The target is SarZ, an HTH-type transcriptional regulator from Clostridium; the sequence used here may cover just one domain of it.

Target sequence: MDKRSFLLKYVAIIYRESQGYIDEALKKYNLSFGTYPFLLALYNNEGISQNILSEYVKVDKSFSARAIKKLIEIGYVEKIVNNEDSRAYKLYLTENAKDIVPGVLNELDGWLNMITDGLEETEKKNAESLLENMYKNVEQFNTKD

Starting design, a 70-residue minibinder: SSELQNGLERANGTVAANIIIKWFDGASDETIEFLESALERVKDLLRKFDAGDPSVEEEFQQLLADLAAH

Predicted structure:
């Protein structure tokens, strides 16, 4: 095997393992790797549309629609519609959803601590900054013609 | 159902990730082609799920069996 960069392999492994761990850790809240980001995004930004929420979570609209539908079904999200236009609706967390946010954050912190074990605080901050720069490059590429 | 939706979304992510991982690990072209085909099956099942197609759960179980057998 040649000496190509393993950056993409490591990203893929961490992503795959994060899916499995977070799905199991959040099962007690009826949440998953695919749904918890929408709950947290709304916790920070209540009263936004599904389209804006999809942009915050950085996923396609079909994925967003499925996640939001599930969150409504399990009683974590409410859709408040405009009487004049059903497409003009806003999304809010229920009190039940707000009550579980600290536990959800605690589980996510636990996973973060496991995968950053052995790193100093400056190394954790530097890793986040480097990944953010790579993310911004992806966004810039996707907006080019 | 809620469990079916979660399973489909997870399968979409894990198969996509495994294509990358297996490619870097030097997996055969046959293995990569199998995984690429499996990813397309998951995407098709997601479209059927959105449409309310009742066959999705049975087809998903077959996909999981095929993945486990390979």
């Amino acid at each position: 095997m040649d000496k190509r960069s393993f950056l993409l392999k490591y990203v893929a492994i961490i992503y795959r393992e994060s899916q499995g761990y977070i799905d199991e850790a959040l099962k007690k809240y009826n949440l998953s790797f695919g749904t918890y980001p929408f709950l947290l995004a709304l916790y920070n930004n209540e009263g936004i549309s599904q389209n804006i929420l999809s942009e915050y979570v950085k996923v396609d609209k079909s994925f967003s629609a499925r996640a939001i539908k599930k969150l409504i079904e399990i009683g974590y999200v409410e859709k408040i519609v405009n009487n004049e236009d059903s497409r003009a609706y806003k999304l809010y967390l229920t009190e039940n959803a707000k009550d579980i946010v600290p536990g959800v954050l605690n589980e996510l912190d636990g996973w973060l601590n496991m995968i950053t074990d052995g790193l100093e605080e400056t190394e954790k901050k530097n890793a986040e900054s480097l990944l953010e720069n790579m993310y911004k490059n992806v966004e810039q590429f996707n907006t080019k013609d | 159902s809620s469990e079916l939706q979660n399973g489909l979304e997870r399968a979409n992510g894990t198969v996509a990730a495994n294509i990358i991982i297996k490619w870097f690990d030097g997996a055969s072209d046959e293995t990569i082609e199998f995984l690429e085909s499996a990813l397309e099956r998951v995407k098709d099942l997601l479209r059927k799920f959105d449409a309310g197609d009742p066959s999705v759960e049975e087809e998903f179980q077959q996909l999981l069996a095929d993945l486990a057998a390979h």

The site on the target is mostly helical. It runs from L8, K9, A12 and I13 through Y15, R16, Q19 and D23, and also takes in S62, F63, R66 and K70. The binder lays helix 1 along this surface, while helix 2 meets target R66. All structures here are models, and every verdict on binding is computed rather than measured. Each step is compared with the baseline, the best design up to that point.

## Step 1: T14Q

T14Q is predicted to strengthen binding. In helix 1, threonine packs against target R16 and hydrogen-bonds to target Q19 through its backbone. Glutamine keeps that backbone bond and adds side-chain bonds to Q19 and the backbone of R16. Its longer reach, with an amide that both donates and accepts, probably suits this polar spot. Q14 enters the baseline.

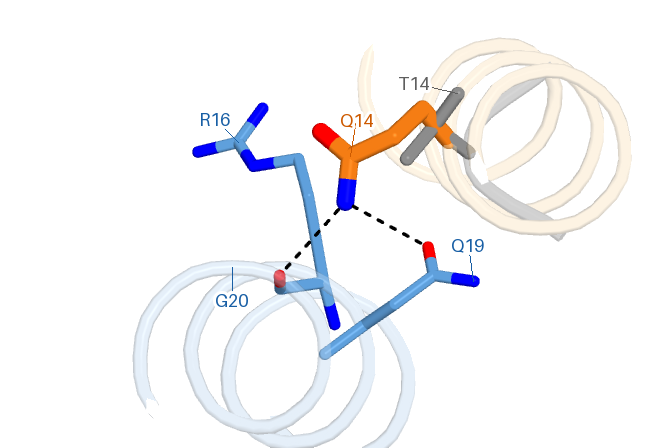
T14Q beside target R16, Q19 and G20, with the old side chain gray, the new one orange and target residues blue. These views use one predicted model apiece and draw its polar contacts as dashes; the text counts only contacts that most of the models share.

## Step 2: Q5M, N6D, R10Y

Together, Q5M, N6D and R10Y in helix 1 are predicted to be beneficial. M5 gives up glutamine's hydrogen bond to the target R66 backbone but packs against both R66 and K70, whose long stems suit a nonpolar neighbor. D6 forms a salt bridge with target K70, which asparagine only grazed. Y10 still rests on target Q19 but loses arginine's salt bridge to D23. No one substitution can be credited, and all three are carried forward.

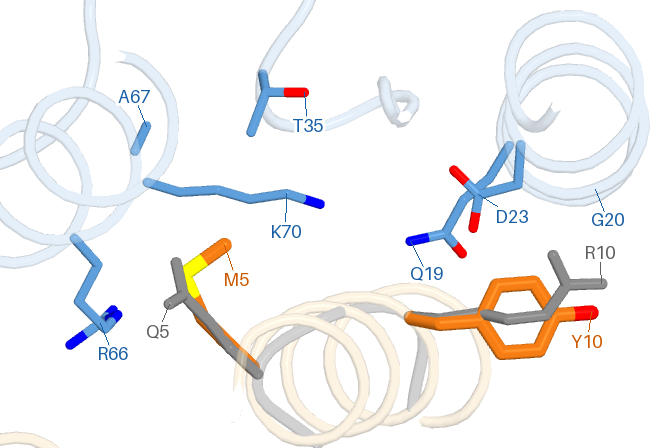
Q5M and R10Y with target Q19, D23, R66 and K70.

## Step 3: E9R

E9R is predicted to weaken binding sharply. In helix 1, glutamate packs on target F63 and forms a salt bridge with R66. Arginine keeps the F63 contact and reaches target A67 and the G34 backbone, but the bridge is gone. Binder M5 also slips off target K70, and binder F49 off R66. Placing a positive charge beside R66 is the likely cost. E9 stays.

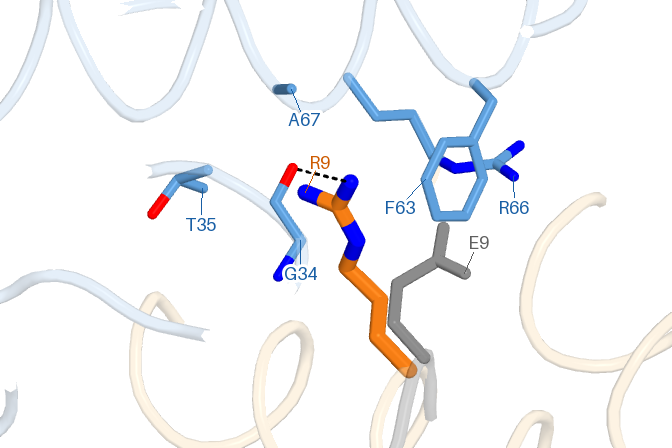
E9R near target G34, F63, R66 and A67.

## Step 4: I20R, F24N, L46A

The combination of I20R, F24N and L46A is predicted to be strongly deleterious. In the baseline, I20 lies against target L8 and A12, F24 against target S5, L8 and K9, and L46 of helix 2 against target R66. The variant cannot be placed reliably, so its contacts are unknown. Arginine on a nonpolar patch is one plausible problem. The baseline stands.

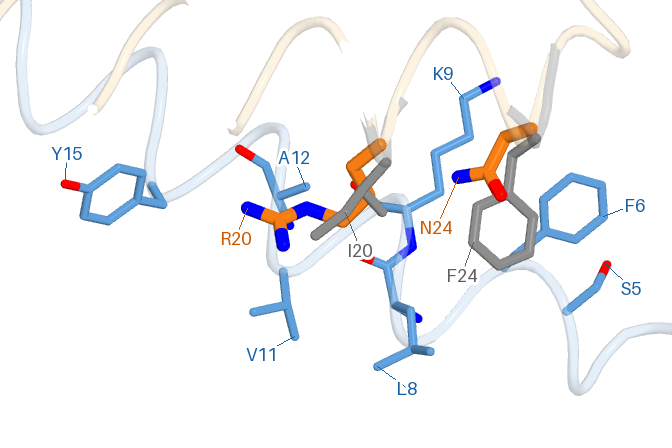
F24N and I20R laid onto the earlier design's pose, near target S5, L8, K9 and A12.

## Step 5: E40Q

E40Q is predicted to be neutral. Neither side chain at this helix 2 position makes lasting contact with the target, which probably explains why removing the charge matters so little. E40 is retained.

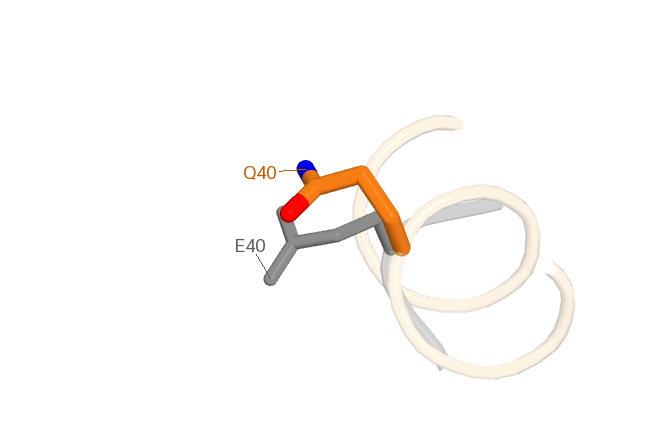
E40Q, with no target residue close enough to be drawn.

## Step 6: Y10T, Q14K, F24S

Making Y10T, Q14K and F24S at once is predicted to weaken binding greatly. T10 trades packing on target Q19 for hydrogen bonds to Q19 and D23. K14 loses glutamine's bonds and only brushes Q19, while S24 keeps just the contact with target K9. Binder A17 also leaves target R16. The lost Q14 bonds are a reasonable suspect, though not isolated. Nothing is kept.

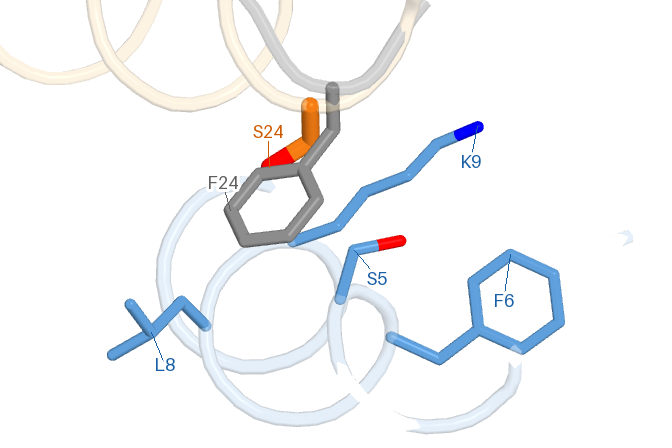
F24S beside target S5, L8 and K9.

## Step 7: G13S, Q14D, E36T

G13S, Q14D and E36T are jointly predicted to be highly deleterious. No dependable pose emerges. In the baseline, G13 lies just within reach of target Y15 and Q19, and E36 in helix 2 is away from the interface. Serine might crowd the former spot, and aspartate's side chain cannot donate hydrogen bonds as Q14 does. The set is dropped.

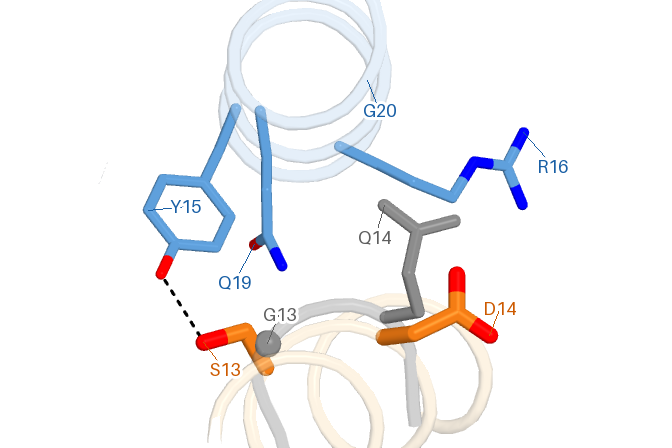
Q14D and G13S near target Y15, R16 and Q19.

## Step 8: A17W, I20F, L46G

With A17W, I20F and L46G, binding is predicted to weaken severely. The model finds no convincing placement. A17 sits against target R16 and I20 against target L8 and A12, where large rings may not fit. Glycine could also loosen helix 2 beside target R66. The baseline is unchanged.

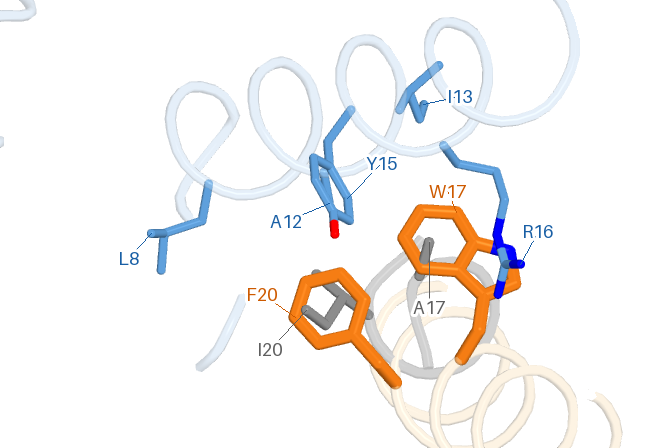
A17W and I20F facing target L8, A12, Y15 and R16.

## Step 9: Y10R, G13R, Q14S

A large loss of binding is predicted for Y10R, G13R and Q14S. R10 regains the salt bridge to target D23, and R13 packs against target Y15, Q19 and F33 while hydrogen-bonding to Q19. However, the short S14 scarcely reaches target R16 or Q19, and binder E9 loses its backbone bond to Q19. The new contacts apparently fail to offset these losses. None is adopted.

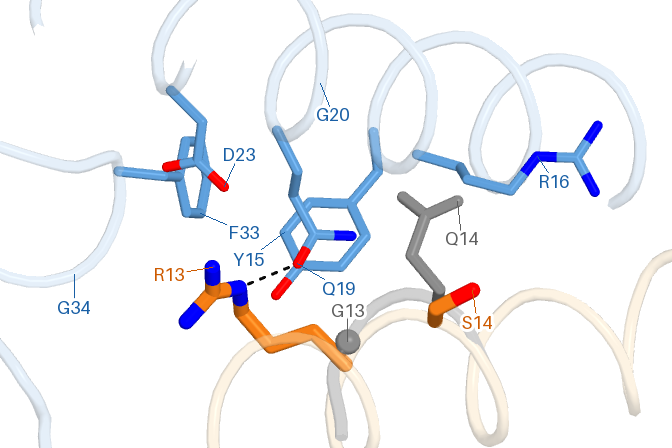
G13R and Q14S with target Y15, R16, Q19 and F33.

## Step 10: F24S

On its own, F24S is predicted to be neutral. Serine loses the ring's contacts with target S5 and L8 but still touches K9. This edge of the interface seems not to need a large nonpolar group, which points to Y10T or Q14K as the main cost in step 6. The baseline keeps F24.

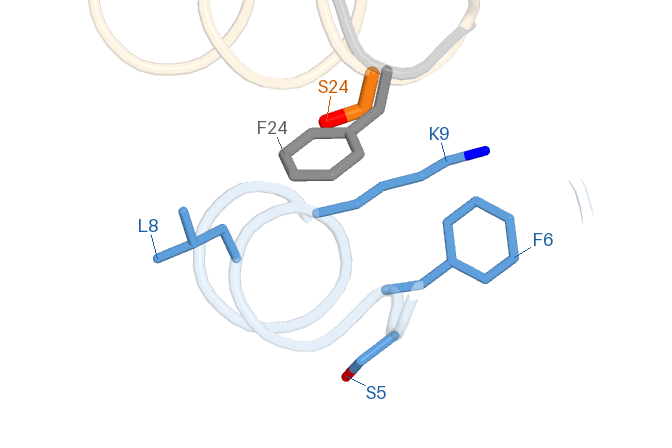
F24S with target S5, F6, L8 and K9.

## Step 11: M5E, Y10R, G13R

M5E, Y10R and G13R are predicted to be very deleterious as a group. The binder's position becomes uncertain. The substitutions replace the methionine lying on target R66 and K70 and the tyrosine on target Q19, and add bulk beside target Y15. Q14 is intact here, so Q14S may not have been the only problem in step 9. All three are discarded.

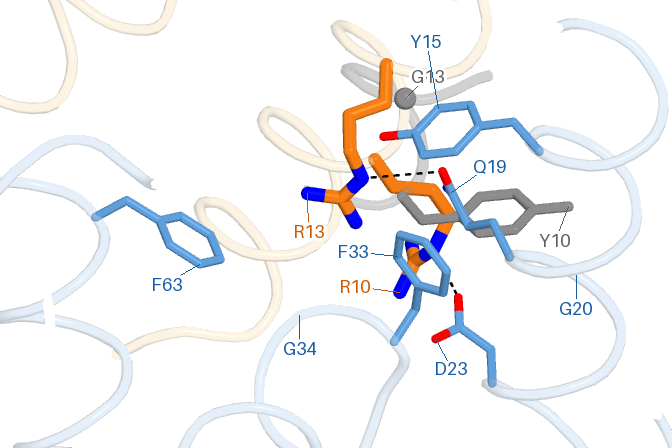
G13R and Y10R near target Y15, Q19, D23 and F33.

## Step 12: E9Y, G13H, Q14N

Binding is predicted to weaken markedly with E9Y, G13H and Q14N. Y9 packs against target F33, G34 and F63 but cannot form the salt bridge to R66. H13 packs on and hydrogen-bonds to target Y15. N14, a carbon shorter than glutamine, keeps only its backbone bond to target Q19. Added ring contacts seem a poor exchange for the polar ones lost. The baseline holds.

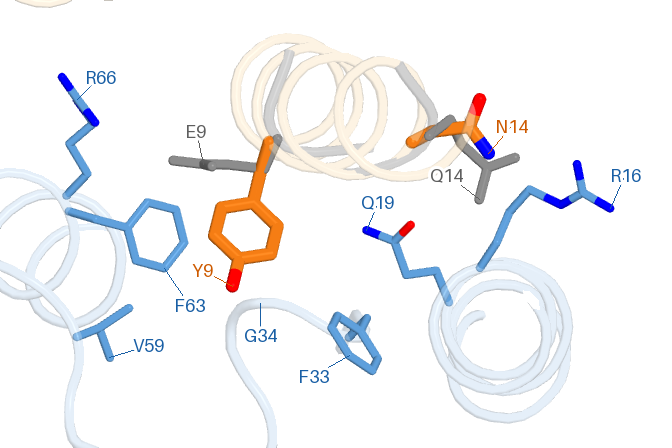
E9Y and Q14N among target R16, Q19, F33, F63 and R66.

## Step 13: Q14M, A17E, I20L

Q14M, A17E and I20L together are predicted to weaken binding greatly. There is no trustworthy pose to inspect. Methionine lacks the amide that bonds to target R16 and Q19, glutamate adds size and charge where alanine meets R16, and leucine changes the shape presented to target L8 and A12. Any of these could contribute, and none is kept.

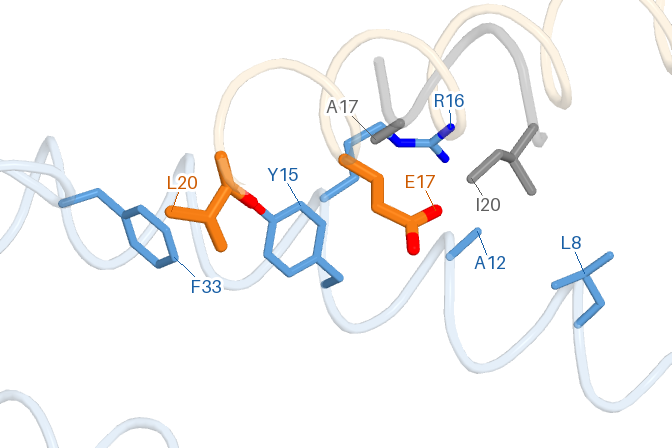
A17E and I20L beside target L8, A12, Y15 and R16.

## Step 14: N12E, F24S, H70N

The set N12E, F24S and H70N is predicted to strengthen binding. Binder positions 12, in helix 1, and 70, at the chain's end, make no stable target contact before or after. S24 again touches only target K9. Since F24S alone was predicted to be neutral, the gain presumably involves the other substitutions, but the contacts do not explain it. All three join the baseline.

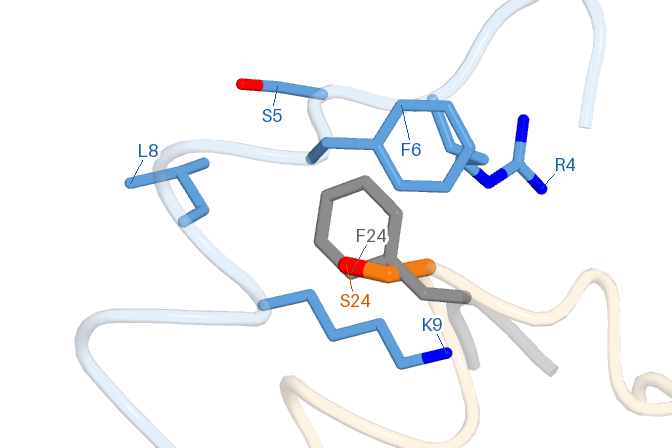
F24S near target R4, S5, L8 and K9.

## Step 15: N18F, L46N, F49W

N18F, L46N and F49W are predicted to be strongly deleterious in combination. The variant has no reliable pose. Phenylalanine cannot reproduce the hydrogen bond from N18 to target R16. In helix 2, F49 packs on target R66 and L46 grazes it, so a larger ring and a polar replacement may disturb that fit. The baseline stays.

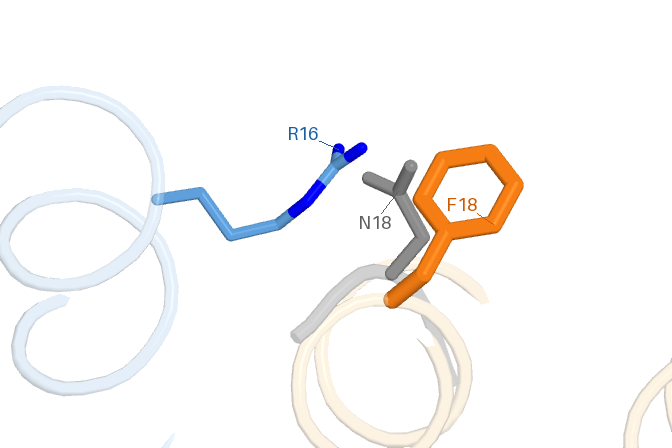
N18F next to target R16.

## Step 16: D50L

D50L is predicted to weaken binding substantially. In helix 2, aspartate forms a salt bridge with target R66 and a hydrogen bond to target S62. Leucine is similar in shape and still packs on R66, but makes neither polar contact. Binder F49 also leaves R66, and binder S2 loses its bond to target K70. The carboxylate appears to be what matters, and D50 remains.

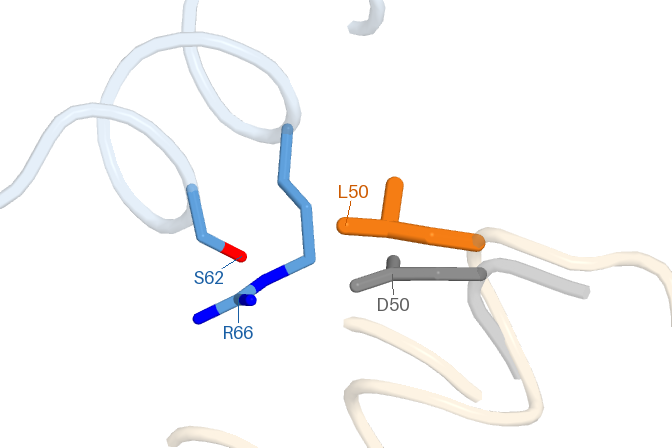
D50L beside target S62 and R66.

## Step 17: D6Y, Q14N, L46E

D6Y, Q14N and L46E are predicted to be deleterious. Y6 spreads over target N30, L31, S32, T35 and K70 but gives up the K70 salt bridge. N14 again lacks glutamine's side-chain bonds, E46 hardly reaches target R66, and binder E9 loses its bridge to R66. Broader packing apparently does not make up for these losses. The set is not adopted.

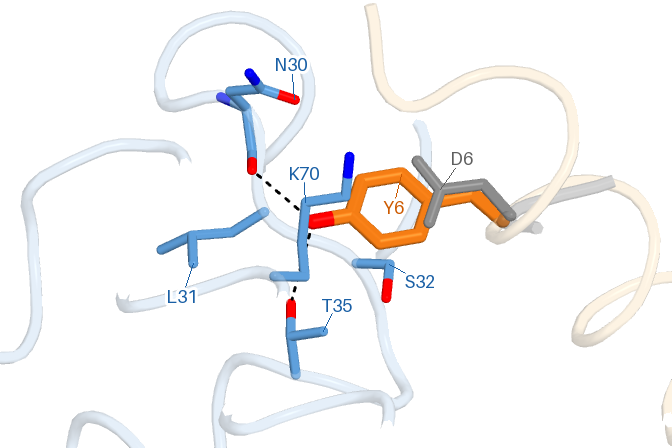
D6Y with target N30, L31, S32, T35 and K70.

## The best design

The step 14 design is the best overall, carrying Q5M, N6D, R10Y, N12E, T14Q, F24S and H70N. It is predicted to bind far more strongly than the starting design, and its interface is modelled with confidence.

Final sequence: SSELMDGLEYAEGQVAANIIIKWSDGASDETIEFLESALERVKDLLRKFDAGDPSVEEEFQQLLADLAAN

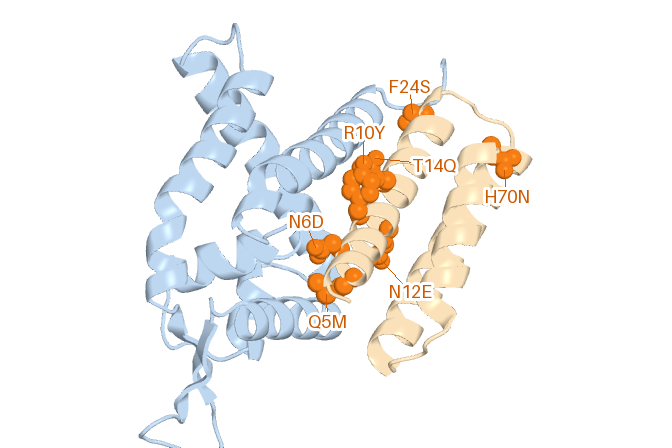
The final complex, with the target pale blue, the binder pale orange and side chains that differ from the start shown as orange spheres.

## What this target wants

The predictions favor acidic side chains at binder positions 9 and 50, both paired with target R66, and glutamine at 14 to hydrogen-bond with target Q19 and the R16 backbone. Single substitutions support each of these choices.

Other preferences are less certain, because they come from grouped substitutions or from contacts alone. Binder M5 and F49 pack on target R66, D6 pairs with target K70, and Y10 rests on target Q19. Further along helix 1, N18 bonds to target R16 and D25 pairs with target K9, while A17, I20 and I21 present nonpolar side chains around target A12. Position 24 tolerates serine, and position 40 glutamine.

The predictions disfavor a positive charge at binder position 9, a nonpolar replacement at 50, and exchanging salt bridges or the Q14 hydrogen bonds for extra packing. Every variant that enlarges G13 or A17 is also predicted to bind much more weakly, though always alongside other changes, so small residues are the safer choice there.